Biochemist: The target is a gliding motility-associated C-terminal domain-containing protein from Flavobacteriaceae.

Target sequence: DNDGIPDYLDTDETVTIYNEFTPNGDGDNDTFYIEFIERYPNNNLEIYNRWGNLIYSKKGYDNTFKGVSNGRLNIDENSKLPVGTYFYVLDLGESGKEPLKGWLYINR

Starting nanobody binder, numbered sequentially like the target: QVQLQESGGGLVQPGGSLRLSCAASGDISSIVSIGWYRQSPGKQRELVATIMFGGGADHVYSVKGRFTISRENAKNAWYLQMNSLKPEDTGVYYCHARQYRQGESWGQGTQVTVSS

Structure prediction before any mutation:
Amino acid sequence: DNDGIPDYLDTDETVTIYNEFTPNGDGDNDTFYIEFIERYPNNNLEIYNRWGNLIYSKKGYDNTFKGVSNGRLNIDENSKLPVGTYFYVLDLGESGKEPLKGWLYINR
Amino acid sequence: QVQLQESGGGLVQPGGSLRLSCAASGDISSIVSIGWYRQSPGKQRELVATIMFGGGADHVYSVKGRFTISRENAKNAWYLQMNSLKPEDTGVYYCHARQYRQGESWGQGTQVTVSS
């Protein structure tokens, strides 16, 4: 390492994923926020429910997911997703690199 | 694309146990979840259990407490441990993989028969 310089963050990823949000319309934490995602214009985000069903997909994710499905599940309330645990797969669009995967918590 | 191969099916008495295995090969990094489905005679294929890549497992109510889906550490293999088997568990069991970019893969299925 570069003595005294914390550069451990430069290995495989340069985004910060905030894995909990509250899409209740109050202006605070209403979207799934990924800091620095704008640096990766060719990214692709997919979000799955706990049963493995795709509930959201967006090429060029830009911090606009508000907990509303675009995967067309049989959910009857304006496609708003229930409170609970979800899984994201985020491909930053970098050749030869695996997508980032993790838990996402939707609260209201 | 992944390929899935099931094993472990067979005949078993009510109350018995079986362990199904699902081996995956190919583009493993694309896997988001592995599921076990079953199809009983005259019925549609139904979900039994799902395990997400991060390890979270969910089971449908009819098998909760009797079946356990799991992943072999450091291997591309998943299991369905089936205990306290009942005649209504009879059917063809399929391994299913959900892959990033909405792709799916299915195994050939393995027959489970629970008979007195």

Structural biologist: All structures and binding changes here are computed rather than measured, reflecting how a prediction model rates each variant's interface.

Biochemist: What does the binder swap S33F do?

Structural biologist: S33, in CDR1, only grazes target G52. The variant is predicted to bind worse, so the starting design remains our reference. It cannot be placed reliably on the target; perhaps the ring is hard to accommodate in these surroundings.

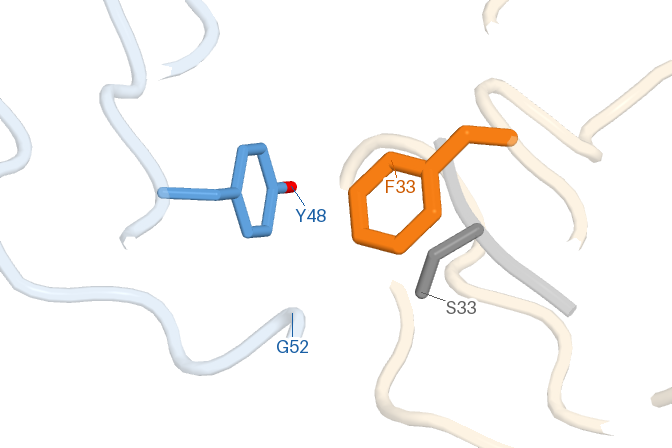
S33F near target Y48 and G52, with the old side chain gray, the new one orange and target residues blue. The close-ups each come from a single predicted structure, whose polar contacts are dashed; the description keeps to bonds found in a majority of the models.

Biochemist: And Y100F, in CDR3?

Structural biologist: Y100 lies against target N44, E46, V89, D91 and P99, hydrogen bonding to N44's side chain and backbone. This swap is predicted to bind better and becomes the reference. F100 keeps those neighbours without the hydrogen bonds, suggesting that the ring matters more than the hydroxyl. Binder R101 also gains a salt bridge to target D91, while binder I31 loses its backbone hydrogen bond to target K101.

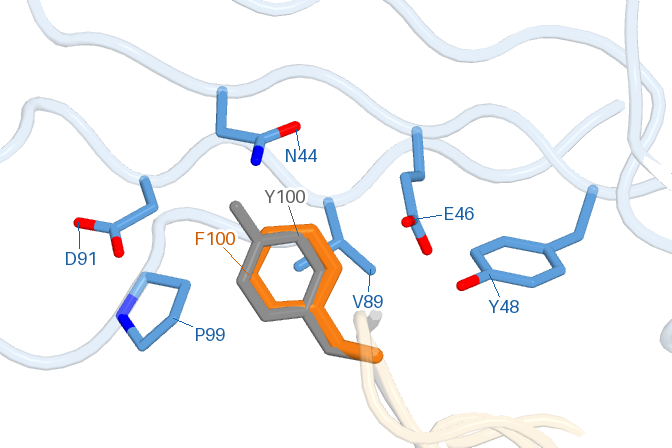
Y100F among target N44, E46, V89, D91 and P99.

Biochemist: What about D58N, in CDR2?

Structural biologist: D58 touches target R50 and W51, forming a salt bridge with R50. Predicted binding is about the same, and the reference stands. N58 keeps both contacts and hydrogen bonds to that arginine, as binder T50 now does, which may offset the lost charge.

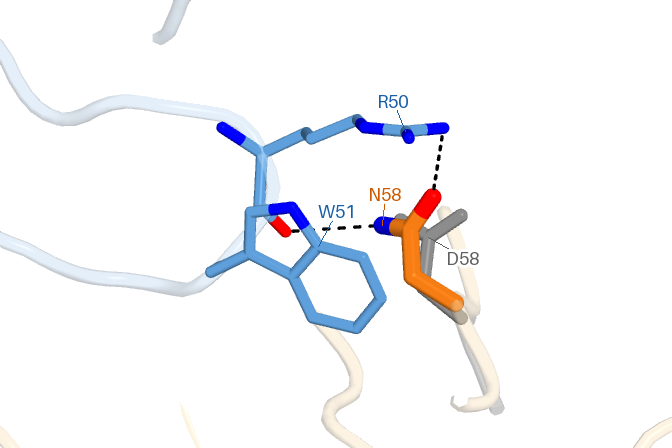
D58N beside target R50 and W51.

Biochemist: How does R98M fare?

Structural biologist: R98, in CDR3, rests on target Y48 and hydrogen bonds to the backbone of target G52. Predicted binding hardly moves, so arginine stays. Methionine retains only the Y48 contact, suggesting the hydrogen bond is dispensable.

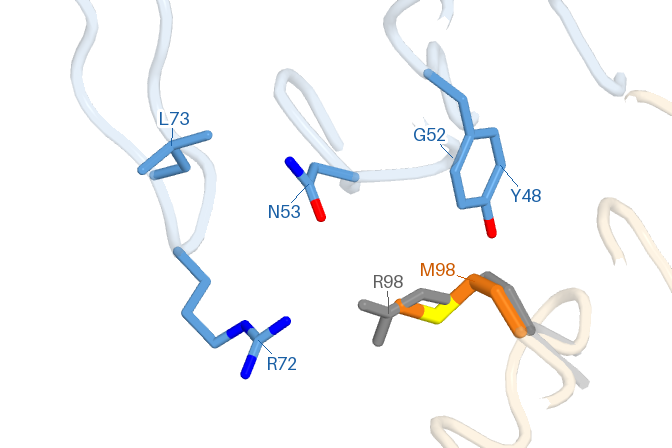
R98M near target Y48 and G52.

Biochemist: The next step pairs V32I with F100L.

Structural biologist: V32, in CDR1, touches target Y48, while F100 covers the patch around target V89 and P99. The pair is predicted to bind far worse and is dropped. With no dependable structure, contacts cannot explain the loss, and neither swap can be singled out.

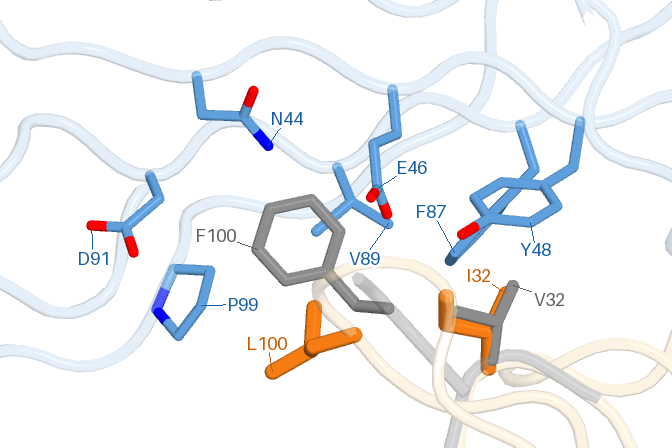
V32I and F100L near target Y48, V89 and P99.

Biochemist: What happens with R101F?

Structural biologist: In CDR3, R101 touches target N44, pairs with D91, sits near the like-charged K59 and makes a backbone hydrogen bond to E46. Predicted binding is essentially unchanged, leaving the reference in place. F101 spreads over target N44, E46, V89, D91 and P99, but binder F100 gives up E46 and D91 and reaches Y48. The two rings may simply be dividing one surface.

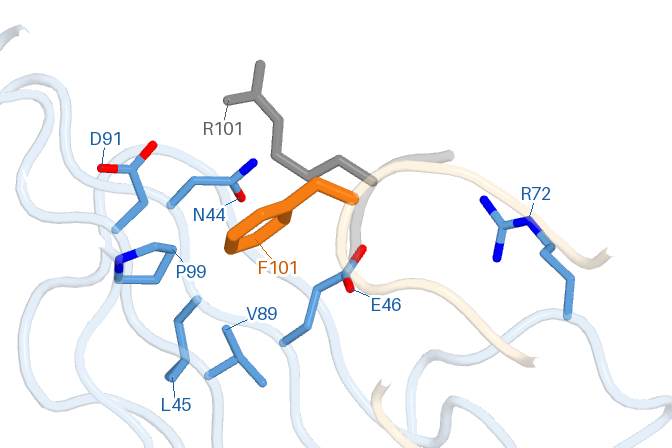
R101F among target N44, E46, V89, D91 and P99.

Biochemist: And T50W together with F100K?

Structural biologist: T50, in CDR2, leans on target W51, and F100 occupies its usual patch. This variant is predicted to bind far worse and is discarded. Its placement is uncertain. Burying a lysine could be costly, as could fitting in a tryptophan, but the effects cannot be separated.

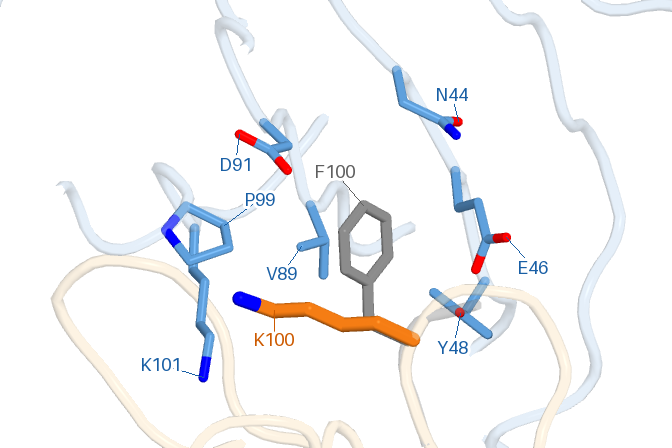
F100K, overlaid on the earlier design's pose, near target E46, V89, D91 and P99.

Biochemist: What about F100Q alone?

Structural biologist: It replaces the ring touching target N44, E46, V89, D91 and P99. The design is predicted to bind far worse, so F100 stays. No convincing complex emerges, but this time one swap is responsible. A flexible, polar amide probably cannot substitute for a broad, nonpolar face.

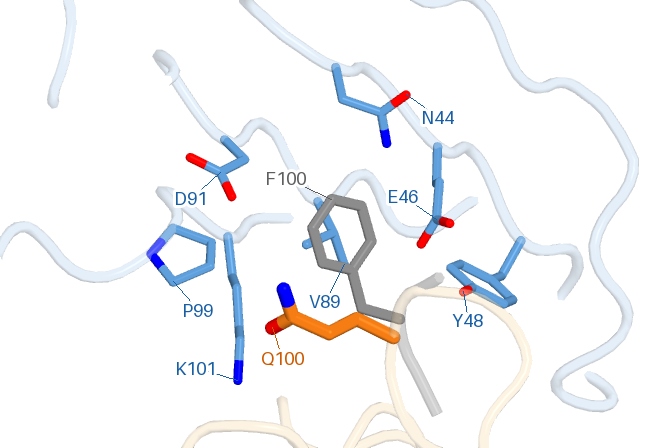
F100Q among target N44, E46, V89, D91 and P99.

Biochemist: How does S33L turn out?

Structural biologist: Serine has just its glancing contact with target G52. The leucine variant is predicted to bind worse and is not kept. L33 settles against that glycine while binder M52 loses touch with it, so the added bulk may merely displace a neighbour.

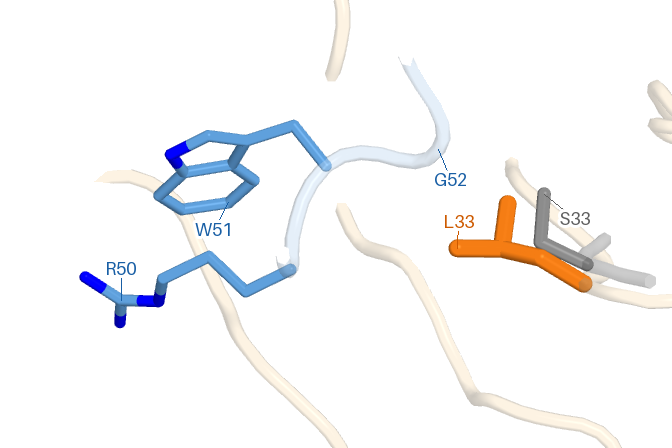
S33L near target R50, W51 and G52.

Biochemist: What comes of F53I with F100L?

Structural biologist: F53, in CDR2, contacts target F87, and F100 still covers target V89 and its neighbours. The combination is predicted to bind far worse and is set aside, with no trustworthy contacts to inspect. Both pairs containing F100L have fared badly, which casts suspicion on leucine without isolating it.

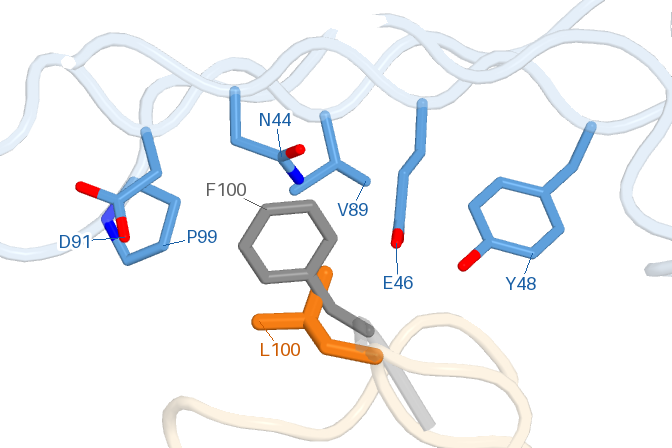
F100L among target N44, E46, V89, D91 and P99.

Biochemist: And F53I with G54L?

Structural biologist: F53 touches target F87, while its CDR2 neighbour G54 only brushes target W103. This pair is predicted to bind better, and both swaps join Y100F in the reference. I53 keeps the F87 contact, and L54 reaches target F87 and K101. Leucine plausibly adds nonpolar packing where glycine offered none, though the gain belongs to the pair.

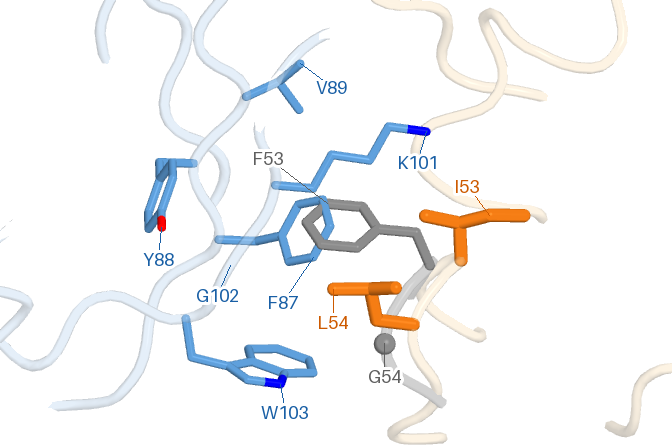
F53I and G54L near target F87, K101 and W103.

Biochemist: What does S33F do on this background?

Structural biologist: S33 again scarcely meets target G52. Predicted binding stays about level, so serine remains. F33 now lies against target Y48, G52 and F87, but binder M52 loses target G52 and W103, among other shifts. Gains and losses may cancel, and the contrast with the first step suggests that this swap depends on its surroundings.

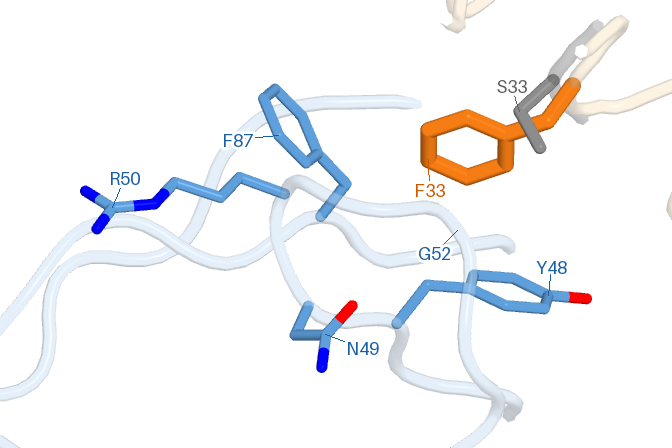
S33F near target Y48, G52 and F87.

Biochemist: And the reversal, F100Y?

Structural biologist: F100 still contacts target N44, E46, V89, D91 and P99. With tyrosine the design is predicted to bind worse, so phenylalanine is retained. Y100 hydrogen bonds to N44 but no longer packs against it. That bond may not repay the cost of stripping water from the hydroxyl.

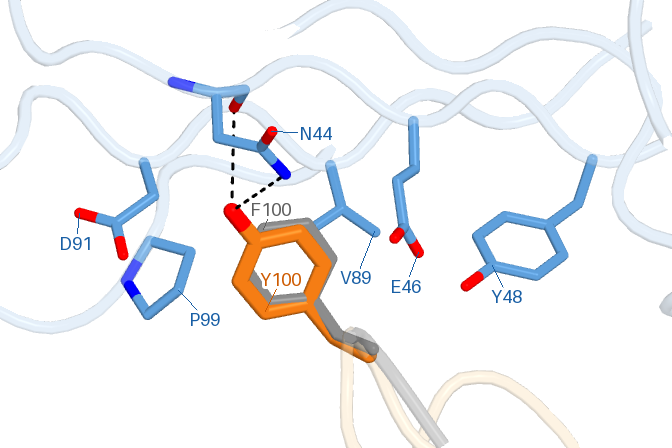
F100Y among target N44, E46, V89, D91 and P99.

Biochemist: The next step combines M52F and D58E in CDR2.

Structural biologist: M52 touches target G52, F87 and W103, while D58 meets target R50 and W51. The variant is predicted to bind better and becomes the reference. F52 keeps methionine's partners and adds target Y48 and R50, and E58 preserves aspartate's contacts, including the salt bridge. Binder V32 gains target V89, while binder I53 leaves target F87. A ring may suit this aromatic surface, but glutamate's longer reach could also contribute.

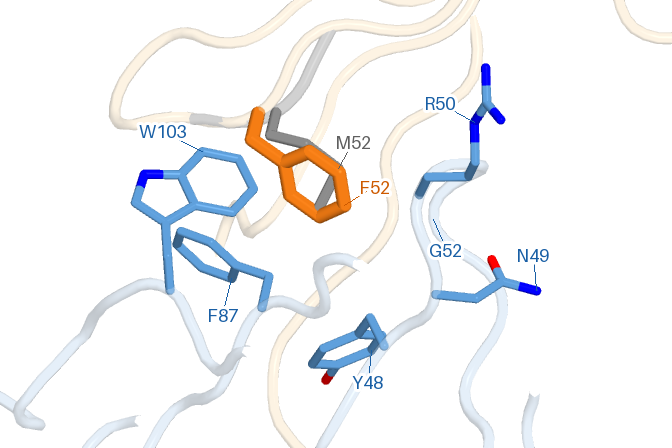
M52F among target Y48, R50, G52, F87 and W103.

Biochemist: What about V32L?

Structural biologist: V32 now nestles against target Y48, F87 and V89. The leucine version is predicted to bind far worse, and valine stays. There is no reliable arrangement to read, but the site may need a compact side chain.

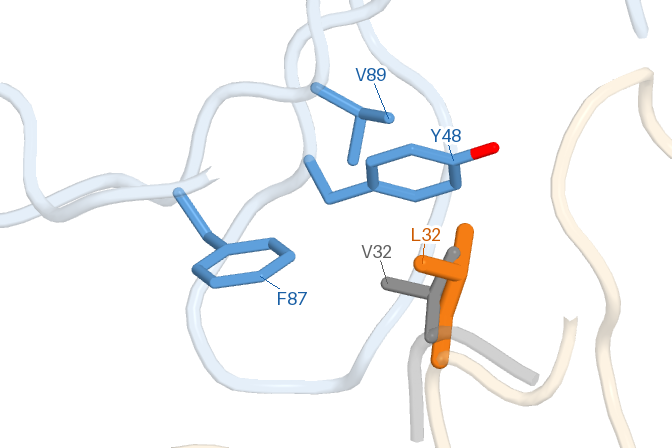
V32L beside target Y48, F87 and V89.

Biochemist: And V32M with L54N?

Structural biologist: V32 has those same partners, and L54 touches target F87 and K101. This pair is predicted to bind far worse and is rejected. Its contacts are uncertain; extra length at binder position 32, polarity at 54, or both could be responsible.

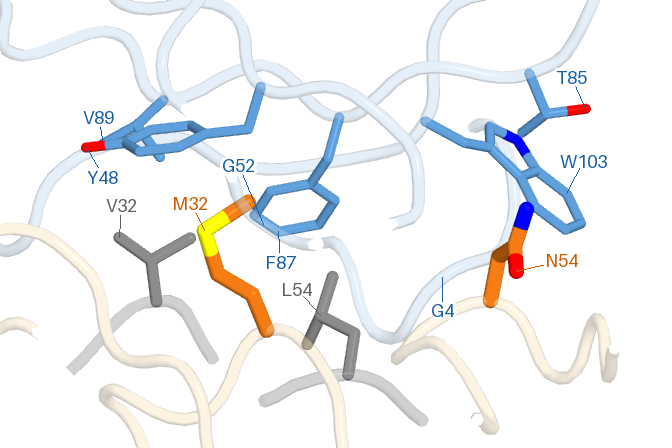
V32M and L54N near target Y48, F87, V89 and W103.

Biochemist: Which design is best overall?

Structural biologist: The one carrying M52F, F53I, G54L, D58E and Y100F. It is predicted to bind far better than the start, with moderate confidence in its modelled interface.

Its sequence: QVQLQESGGGLVQPGGSLRLSCAASGDISSIVSIGWYRQSPGKQRELVATIFILGGAEHVYSVKGRFTISRENAKNAWYLQMNSLKPEDTGVYYCHARQFRQGESWGQGTQVTVSS

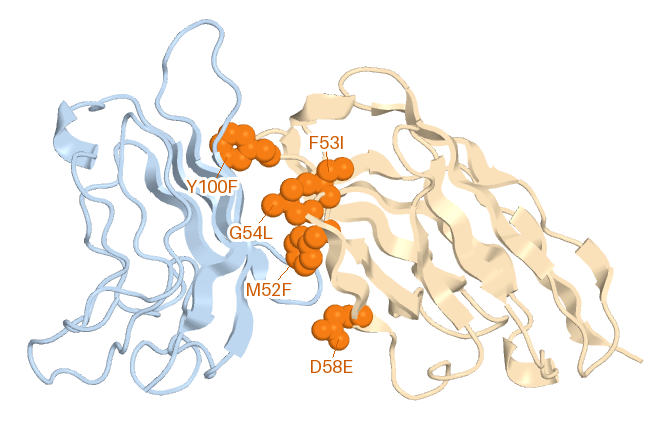
The final complex, with the target pale blue, the binder pale orange and side chains that differ from the start as orange spheres.

Biochemist: So what does this target want from a binder?

Structural biologist: The predictions favor well-fitted nonpolar side chains on the target's strands. At binder position 100, that means phenylalanine over target V89 and nearby P99; tyrosine is less favored, and glutamine far less. At binder position 32, they favor compact valine against target Y48, F87 and V89. Binder F52 and L54 extend the packing around target F87, though each is supported only as part of a pair.

At the target's R50 and W51 loop, binder L47 and T50 rest on the tryptophan, while position 58 accepts an acid or a hydrogen-bonding amide facing the arginine. Binder positions 98 and 101 also make contact, but each tolerates the hydrophobic replacement tried. The predictions argue against losing the ring at binder position 100 or enlarging 32, and show no benefit from bulk at 33, where new contacts come at a neighbour's expense.